# Fitting a nanobody to a helix and loop surface on MED11

How can one binder suit both oily side chains and exposed polar groups? This site on Mediator of RNA polymerase II transcription subunit 11 (MED11) poses that problem: its helices mix hydrophobic and acidic residues, while the loop between them is polar. Burying hydrocarbon is generally favorable, but a polar group stripped of water needs a new partner.

Target sequence: MANERLRVLEDVEKEIASVLQCAGNIVLELSKDKTNASFLDRQLIQFQTSVNRVESELTSQIRYLTQVKRTTVVLVCERQQFQQQSCSA

Starting nanobody (VHH): QVQLQESGGGLVQPGGSLRLSCAASGSTSGIALMGWYRQVPGKERELVATIKSSGSTGFADSARGRFTISRGNAKNTVYLQMNNLKPEDTAVYYCWSLDLLSLLLQTWGQGTQVTVSS

Backbone model:
Amino acid sequence: MANERLRVLEDVEKEIASVLQCAGNIVLELSKDKTNASFLDRQLIQFQTSVNRVESELTSQIRYLTQVKRTTVVLVCERQQFQQQSCSA
Amino acid sequence: QVQLQESGGGLVQPGGSLRLSCAASGSTSGIALMGWYRQVPGKERELVATIKSSGSTGFADSARGRFTISRGNAKNTVYLQMNNLKPEDTAVYYCWSLDLLSLLLQTWGQGTQVTVSS
């Protein structure tokens, strides 16, 4: 489970690098005297695709971590209630 | 938010000319590039012409030599002059903008129909 989560985050990191590479390519193309429309269009498509993948995967990871955090709070609260006989919910 | 309003489309005979206009309004300070896409039904959009805020232009091969693109005095109005029109130029033409301050946000107009038919 921890190795799987780490691998997913590594894949997201690689996709973020693709976003930055495409953004760099777009900015470099805009700096030229003459803009290659076909190249720019392809970079814009790839940029948006990579951004969408990053957004989708990060949203999924946030939902997962939100559920894990809620479960951990419940378990900690139940453990403290047994030891200290105090846990308000 | 940027809004784009096109005008100037219509029916024209082969060899004829049309001039499309696009006015950008709203939060336009981050727009680095404006231009025109076109779309034939059932096909993907094609980037036809671009103009930078500096005035530098770019064209697809299908448009080079026949189309010109320019800015109005306020720089937020863009014109596409289409000359020697051919039936294959028949499409919906969309004004388009790219905003660098909004993380390469693309904005599209509603489109204007250009029909080239004898």
């Amino acid at each position: 489970m921890a190795n799987e989560r780490l691998r997913v985050l590594e894949d997201v990191e690689k996709e973020i690098a693709s976003v930055l590479q495409c953004a760099g390519n777009i900015v470099l193309e805009l700096s030229k005297d003459k803009t290659n429309a076909s190249f720019l269009d392809r970079q814009l498509i790839q940029f948006q695709t990579s951004v969408n993948r990053v957004e989708s995967e990060l949203t999924s990871q946030i939902r997962y971590l939100t559920q894990v955090k809620r479960t951990t709070v419940v378990l900690v609260c139940e453990r403290q209630q047994f030891q200290q006989q105090s846990c308000s919910a | 938010q940027v809004q784009l309003q096109e005008s100037g489309g219509g029916l024209v005979q082969p060899g004829g000319s049309l001039r499309l206009s696009c006015a950008a309004s709203g939060s336009t300070s981050g727009i680095a590039l404006m231009g025109w896409y076109r779309q034939v039904p059932g096909k993907e959009r094609e980037l036809v012409a671009t103009i930078k805020s500096s005035g530098s232009t770019g064209f697809a091969d299908s448009a080079r030599g026949r189309f010109t693109i320019s800015r109005g005095n306020a720089k937020n109005t863009v014109y596409l002059q289409m000359n020697n029109l051919k039936p294959e130029d028949t499409a919906v033409y969309y004004c388009w903008s790219l905003d660098l301050l909004s993380l390469l946000l693309q904005t599209w107009g509603q489109g204007t129909q250009v029909t080239v038919s004898s």

All structures and outcomes here are computed predictions, with no measurements behind them. Numbering runs sequentially along each chain rather than by an antibody scheme. Each trial mutates the reference, the best binder so far, beginning with the starting nanobody.

## CDR2 and the target's loop

Q: In trial 1, which direction does predicted binding move with K52H, S56A and Q106F? Binder Lys52 rests against target Leu30 and hydrogen-bonds to the backbone of Leu30 and Lys32. Binder Ser56 and Gln106 graze target Asp33 and Leu44, respectively.

A: Sharply downward, with no reliable bound arrangement. Histidine may be too short to reach the backbone, though the other mutations could also contribute.

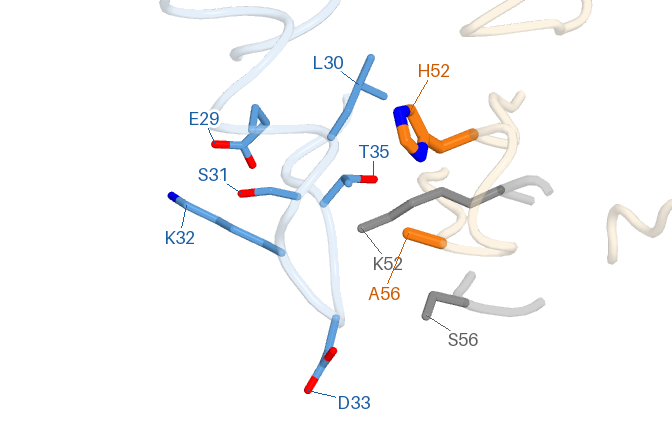
K52H and S56A near target Leu30, Lys32 and Asp33, with old side chains gray, new ones orange and target residues blue. Here and below, any dashes link polar atoms that lie close in one sampled model; the text follows the consensus of the predictions, so the two can differ.

Q: In trial 2, would T50D and S56G tighten or loosen the modelled grip? Binder Thr50 just brushes target Thr35, as binder Ser56 does target Asp33.

A: Neither, likely, so the reference stands. Binder Asp50 contacts and hydrogen-bonds to target Thr35, while the glycine stays marginal. The bond may only repay the cost of taking aspartate out of water.

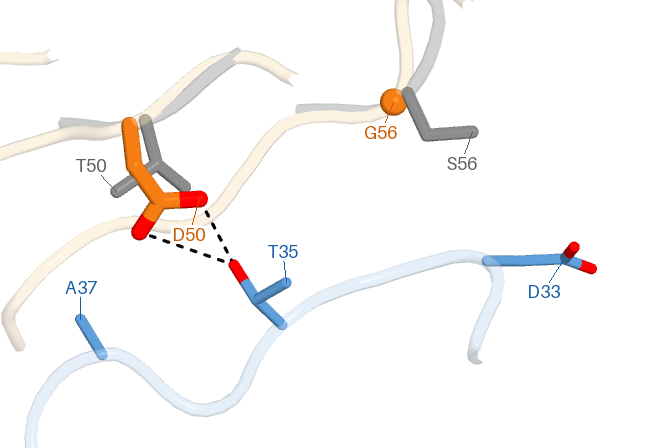
T50D and S56G near target Asp33, Thr35 and Ala37.

Q: What would you anticipate from K52Q and T57N in trial 3? Binder Lys52 bonds to the target's backbone, and binder Thr57 skims target Lys34 and Thr35.

A: A decline in predicted binding, with the binder's placement uncertain. Glutamine can donate hydrogen bonds, but lysine's reach and charge may better suit the backbone oxygens.

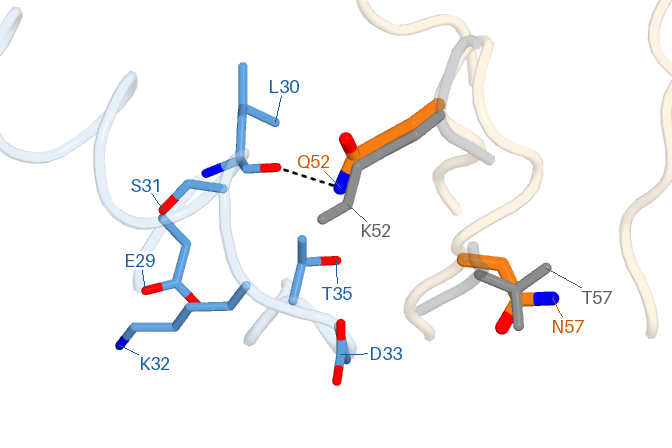
K52Q and T57N near target Leu30, Lys32 and Thr35.

## The hydrophobic face and its border

Q: Trial 4 makes S56D, L100G and L104K. Binder Ser56 grazes target Asp33, binder Leu100 meets target Leu30, and binder Leu104 nestles against target Ala23, Ile26 and Phe47. Gain, loss, or wash?

A: A predicted loss, without a dependable pose. Plausibly, lysine brings charge into an oily patch, glycine removes packing and aspartate repels target Asp33, but these effects cannot be separated.

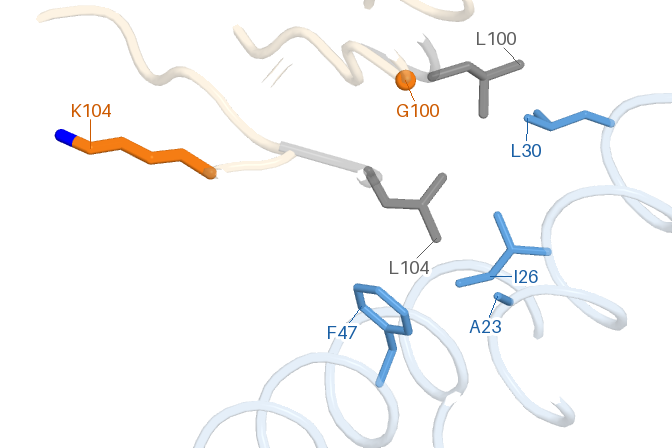
L104K and L100G, overlaid on the reference pose, near target Ala23, Ile26, Leu30 and Phe47.

Q: Which way does computed binding move with K52D, S56Y and L104F in trial 5? These replace the binder's backbone-bonding lysine, its serine near target Asp33 and its leucine against target Ala23, Ile26 and Phe47.

A: Downward, and no clear docking emerges. Aspartate cannot donate lysine's hydrogen bonds, and either new ring might crowd its neighbors.

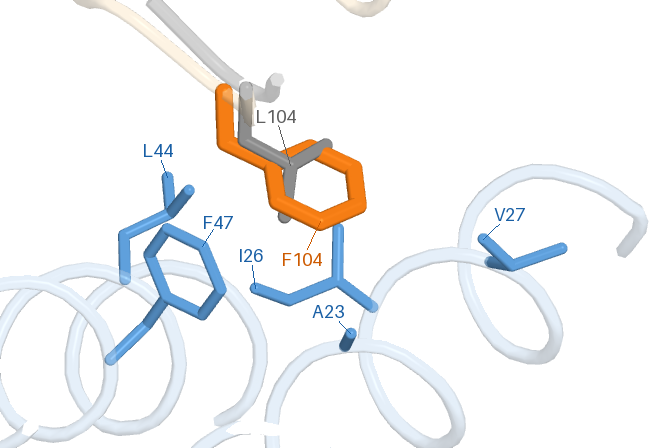
L104F near target Ala23, Ile26 and Phe47.

Q: Would L33F and G58P, in trial 6, tighten or loosen the predicted grip? Binder Leu33, in CDR1, leans on target Leu30, and binder Gly58, in CDR2, lightly meets target Thr35.

A: Loosen it, leaving the contacts unresolved. Phenylalanine may be too bulky, or proline may bend CDR2 unfavorably.

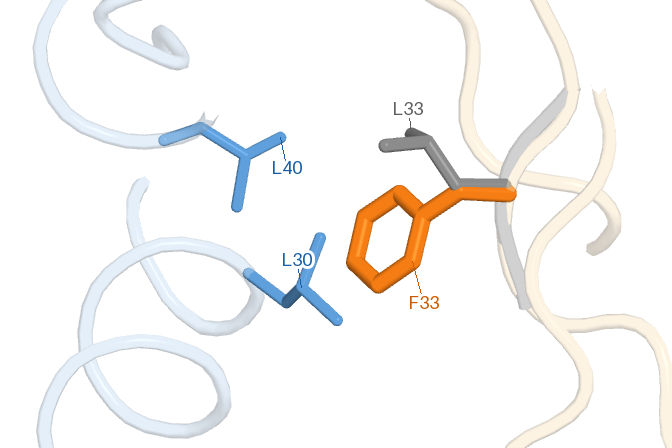
L33F, overlaid on the reference pose, near target Leu30 and Leu40.

Q: If you try L33V, T50M and F59L, as trial 7 does, what do you expect? Binder Leu33 contacts target Leu30, while binder Thr50 and Phe59 only skim target Thr35 and Ala37, respectively.

A: An improvement in predicted binding, and all three mutations enter the reference. Binder Val33 still meets target Leu30, binder Met50 lies against target Thr35 and Leu40, and binder Lys52 gains a hydrogen bond to target Thr35. Long, flexible methionine plausibly fills space that threonine leaves empty, although its contribution is not isolated.

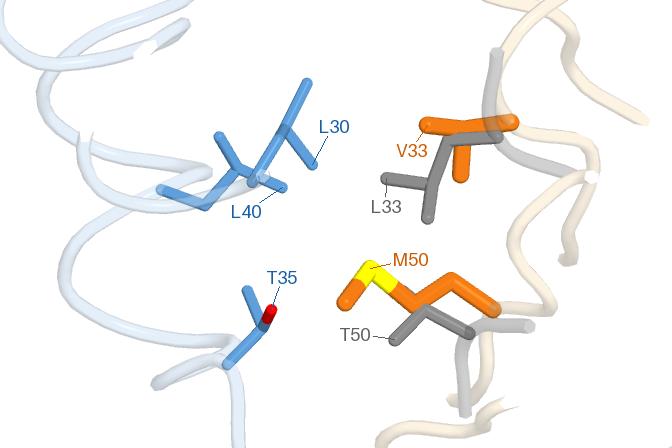
T50M and L33V near target Leu30, Thr35 and Leu40.

Q: A quick check on trial 8, K52Y and Q106F: gain, loss, or wash? Binder Lys52 now bonds to target Thr35 as well as the backbone, and binder Gln106 sits against target Leu44.

A: A large predicted loss, with no trustworthy placement. A rigid tyrosine probably cannot reproduce the bonds around lysine's charged tip, and Q106F may add its own cost.

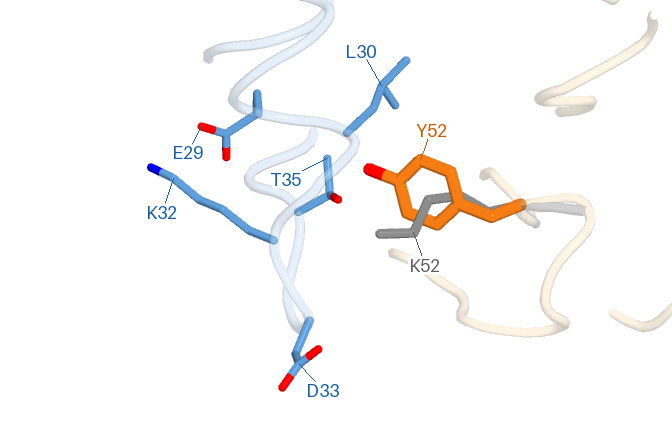
K52Y, overlaid on the reference pose, near target Leu30, Lys32 and Thr35.

Q: In trial 9, where does modelled binding go with V33I and L104I? Binder Val33 touches target Leu30, and binder Leu104 covers target Ala23, Ile26 and Phe47.

A: Steeply downward. No reliable contacts are available to explain so large a response to such mild changes. Isoleucine branches closer to the backbone than leucine, so shape may matter at binder position 104.

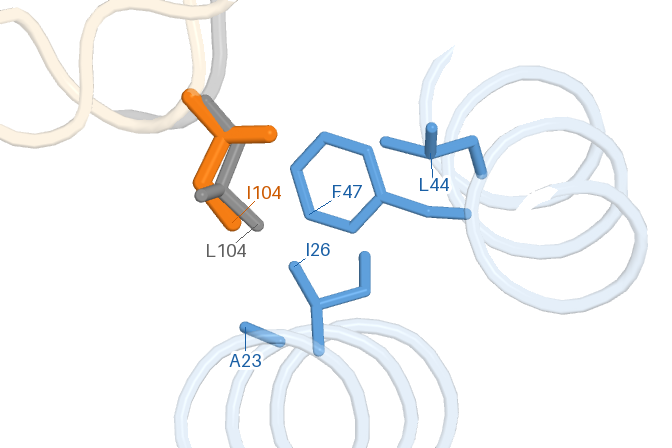
L104I near target Ala23, Ile26 and Phe47.

Q: Would V33Y and L104W tighten or loosen the computed grip in trial 10? Again, the outgoing valine meets target Leu30, and the leucine the patch around target Ile26.

A: Loosen it greatly, with no settled pose. Large aromatic rings may overfill spaces that accommodate smaller aliphatic side chains.

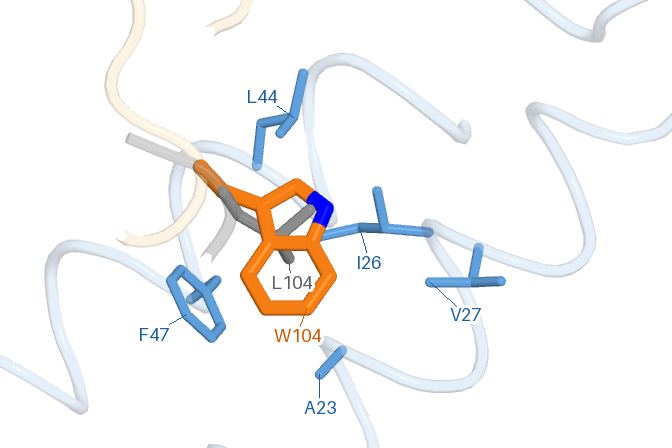
L104W near target Ala23, Ile26 and Phe47.

Q: What do you anticipate from M50T, L104S and Q106S in trial 11? Binder Met50 contacts target Thr35 and Leu40, binder Leu104 the patch around target Ile26, and binder Gln106 target Leu44.

A: A steep predicted decline, and the bound geometry is uncertain. All three side chains shrink, probably giving up packing in several places.

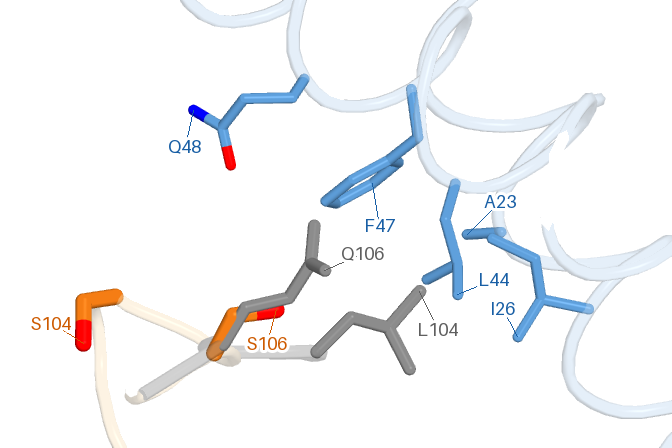
L104S and Q106S, overlaid on the reference pose, near target Ile26, Leu44 and Phe47.

## Where the target's loop meets the next helix

Q: Trial 12 makes G58D and L59F. Binder Gly58 has no lasting target contact, and binder Leu59 grazes target Ala37. Gain, loss, or wash?

A: A predicted gain, and the reference adopts both. Binder Asp58 touches target Ala37 and hydrogen-bonds to its backbone, while the restored phenylalanine has no steady contact. Binder Lys52 also settles against target Thr35, and binder Ser56 bonds to target Asp33's backbone. Helix starts expose backbone NH groups, which may explain why a carboxylate suits this spot.

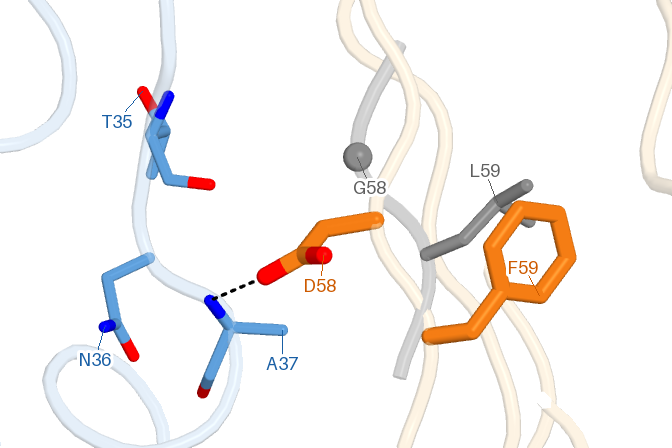
G58D and L59F near target Thr35, Asn36 and Ala37.

Q: Which direction does predicted binding take with D58Y, W96F and L98M in trial 13? Binder Asp58 bonds to target Ala37, while binder Trp96 and Leu98, in CDR3, press against target Leu44.

A: Far downward, with no convincing docking. Losing the carboxylate, reshaping the cover over target Leu44, or both could be responsible.

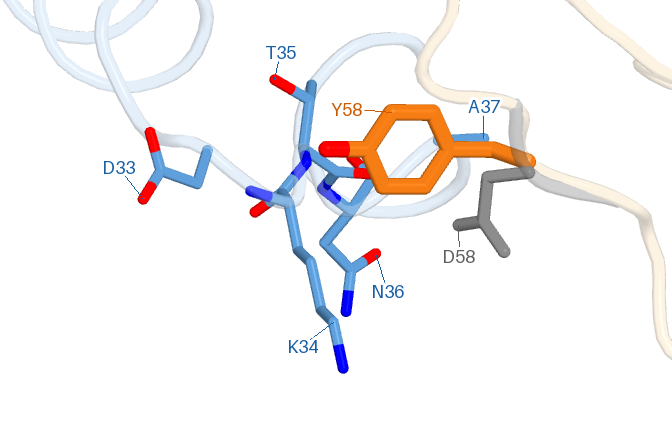
D58Y, overlaid on the reference pose, near target Thr35, Asn36 and Ala37.

Q: In trial 14, would M50T, D58S and L104P tighten or loosen the modelled grip? Binder Met50 now meets target Thr35 and Ala37, binder Asp58 bonds to that alanine, and binder Leu104 covers the patch around target Ile26.

A: Loosen it markedly, leaving the pose in doubt. The shorter side chains may miss their partners, and proline may distort CDR3.

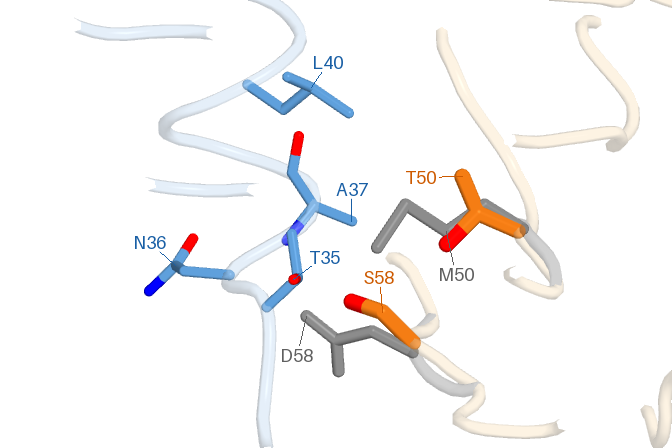
D58S and M50T, overlaid on the reference pose, near target Thr35, Ala37 and Leu40.

Q: What would you expect of M50F, D58E and L98F in trial 15? Binder Met50 and Asp58 converge on target Ala37, and binder Leu98 touches target Leu44.

A: A large decline in computed binding, without a dependable arrangement. Each mutation keeps the broad chemistry but adds bulk, which suggests limited room.

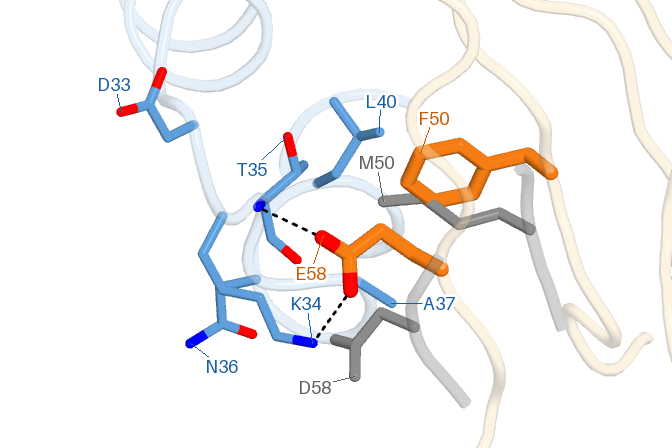
M50F and D58E near target Thr35, Ala37 and Leu40.

## Around target Leu30 and the adjoining loop

Q: Trial 16 pairs K52W with L104F. Binder Lys52 bonds to target Leu30, Lys32 and Thr35, and binder Leu104 meets target Ala23, Ile26 and Phe47. Gain, loss, or wash?

A: A heavy predicted loss, with placement unresolved. The rings may fit poorly where slimmer, more flexible side chains sit.

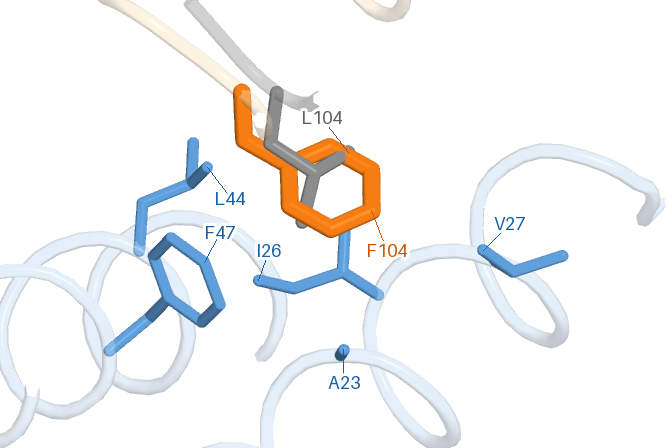
L104F near target Ala23, Ile26 and Phe47.

Q: Which way does computed binding move with V33L and L100A in trial 17? Binder Val33 and Leu100 both rest against target Leu30.

A: Upward, and both mutations join the reference. Binder Leu33 keeps contact with target Leu30, which binder Ala100 only grazes and binder Ala32 now meets. Binder Met50 trades contact with target Thr35 for Asp41, and binder Lys52 trades its bond to target Thr35 for one to Glu29's backbone. Trimming CDR3 while lengthening the CDR1 side chain may let the binder seat more snugly.

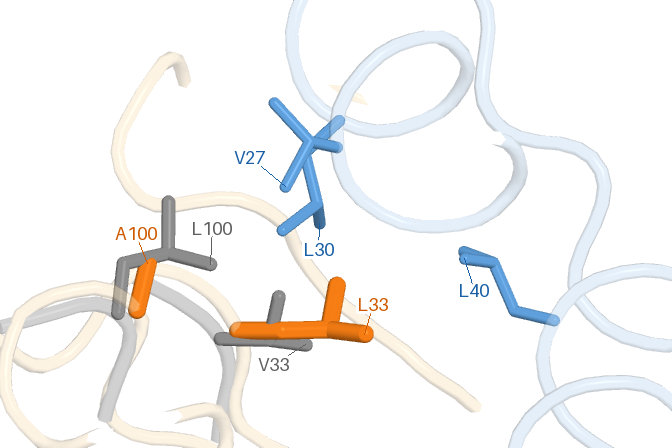
V33L and L100A near target Val27, Leu30 and Leu40.

Q: Would S56V and D58S tighten or loosen the predicted grip in trial 18? Binder Ser56 now hydrogen-bonds to target Asp33 and Thr35, while binder Asp58 touches target Thr35 and bonds to Ala37's backbone.

A: Loosen it greatly. Binder Val56 merely brushes target Asp33. Binder Ser58 still touches target Ala37 but bonds to Thr35's backbone instead. Binder Lys52 regains its bond to target Thr35 but loses those to the Glu29 and Lys34 backbone. Binder Leu33 reaches target Leu40, while binder Met50 leaves target Asp41. The new contacts apparently cannot offset the disrupted hydrogen bonds. Losing serine may matter more here than in trial 2, where it makes no such bonds.

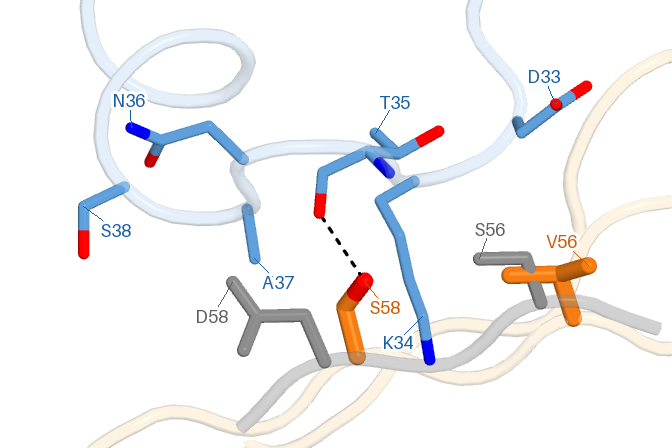
D58S and S56V near target Asp33, Thr35 and Ala37.

## The whole interface

The best design comes from trial 17 and differs from the start by T50M, G58D and L100A, since positions 33 and 59 revert. Its predicted binding is far better than the start's, with moderate confidence in the modelled interface.

Final nanobody: QVQLQESGGGLVQPGGSLRLSCAASGSTSGIALMGWYRQVPGKERELVAMIKSSGSTDFADSARGRFTISRGNAKNTVYLQMNNLKPEDTAVYYCWSLDALSLLLQTWGQGTQVTVSS

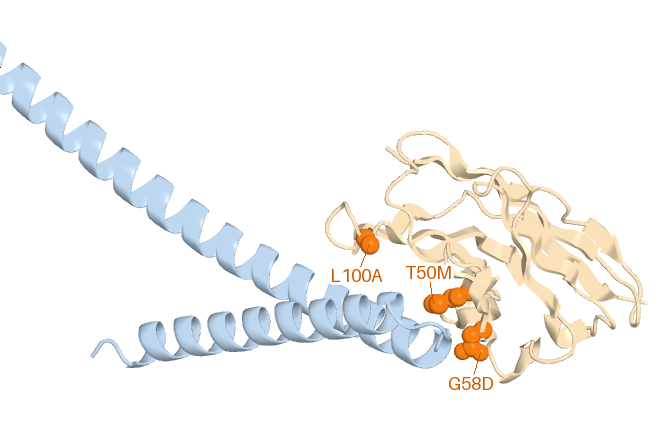
The final complex, with the target pale blue, the binder pale orange and the side chains that differ from the start as orange spheres.

Every trial combines mutations, so preferences at single positions remain inferences. Against the helices, the predictions favor closely fitted hydrophobic groups: binder Leu104 on target Ala23, Ile26 and Phe47, binder Ala32, Leu33 and Leu98 around target Leu30, and binder Trp96 and Leu98 over target Leu44. A small alanine suffices at binder position 100. Flexible binder Met50 spans target Ala37, Leu40 and Asp41, alongside framework Leu47, while framework Tyr37 hydrogen-bonds to target Asp41.

Along the target's loop and the adjoining helix ends, the predictions favor binder side chains that engage backbone: a long, positive donor at 52, a small hydroxyl at 56 and a short carboxylate at 58. They disfavor designs that replace binder Lys52 or Leu104, put aromatic rings at 33, 50 or 58, or strip out the CDR2 hydrogen bonds once these have formed.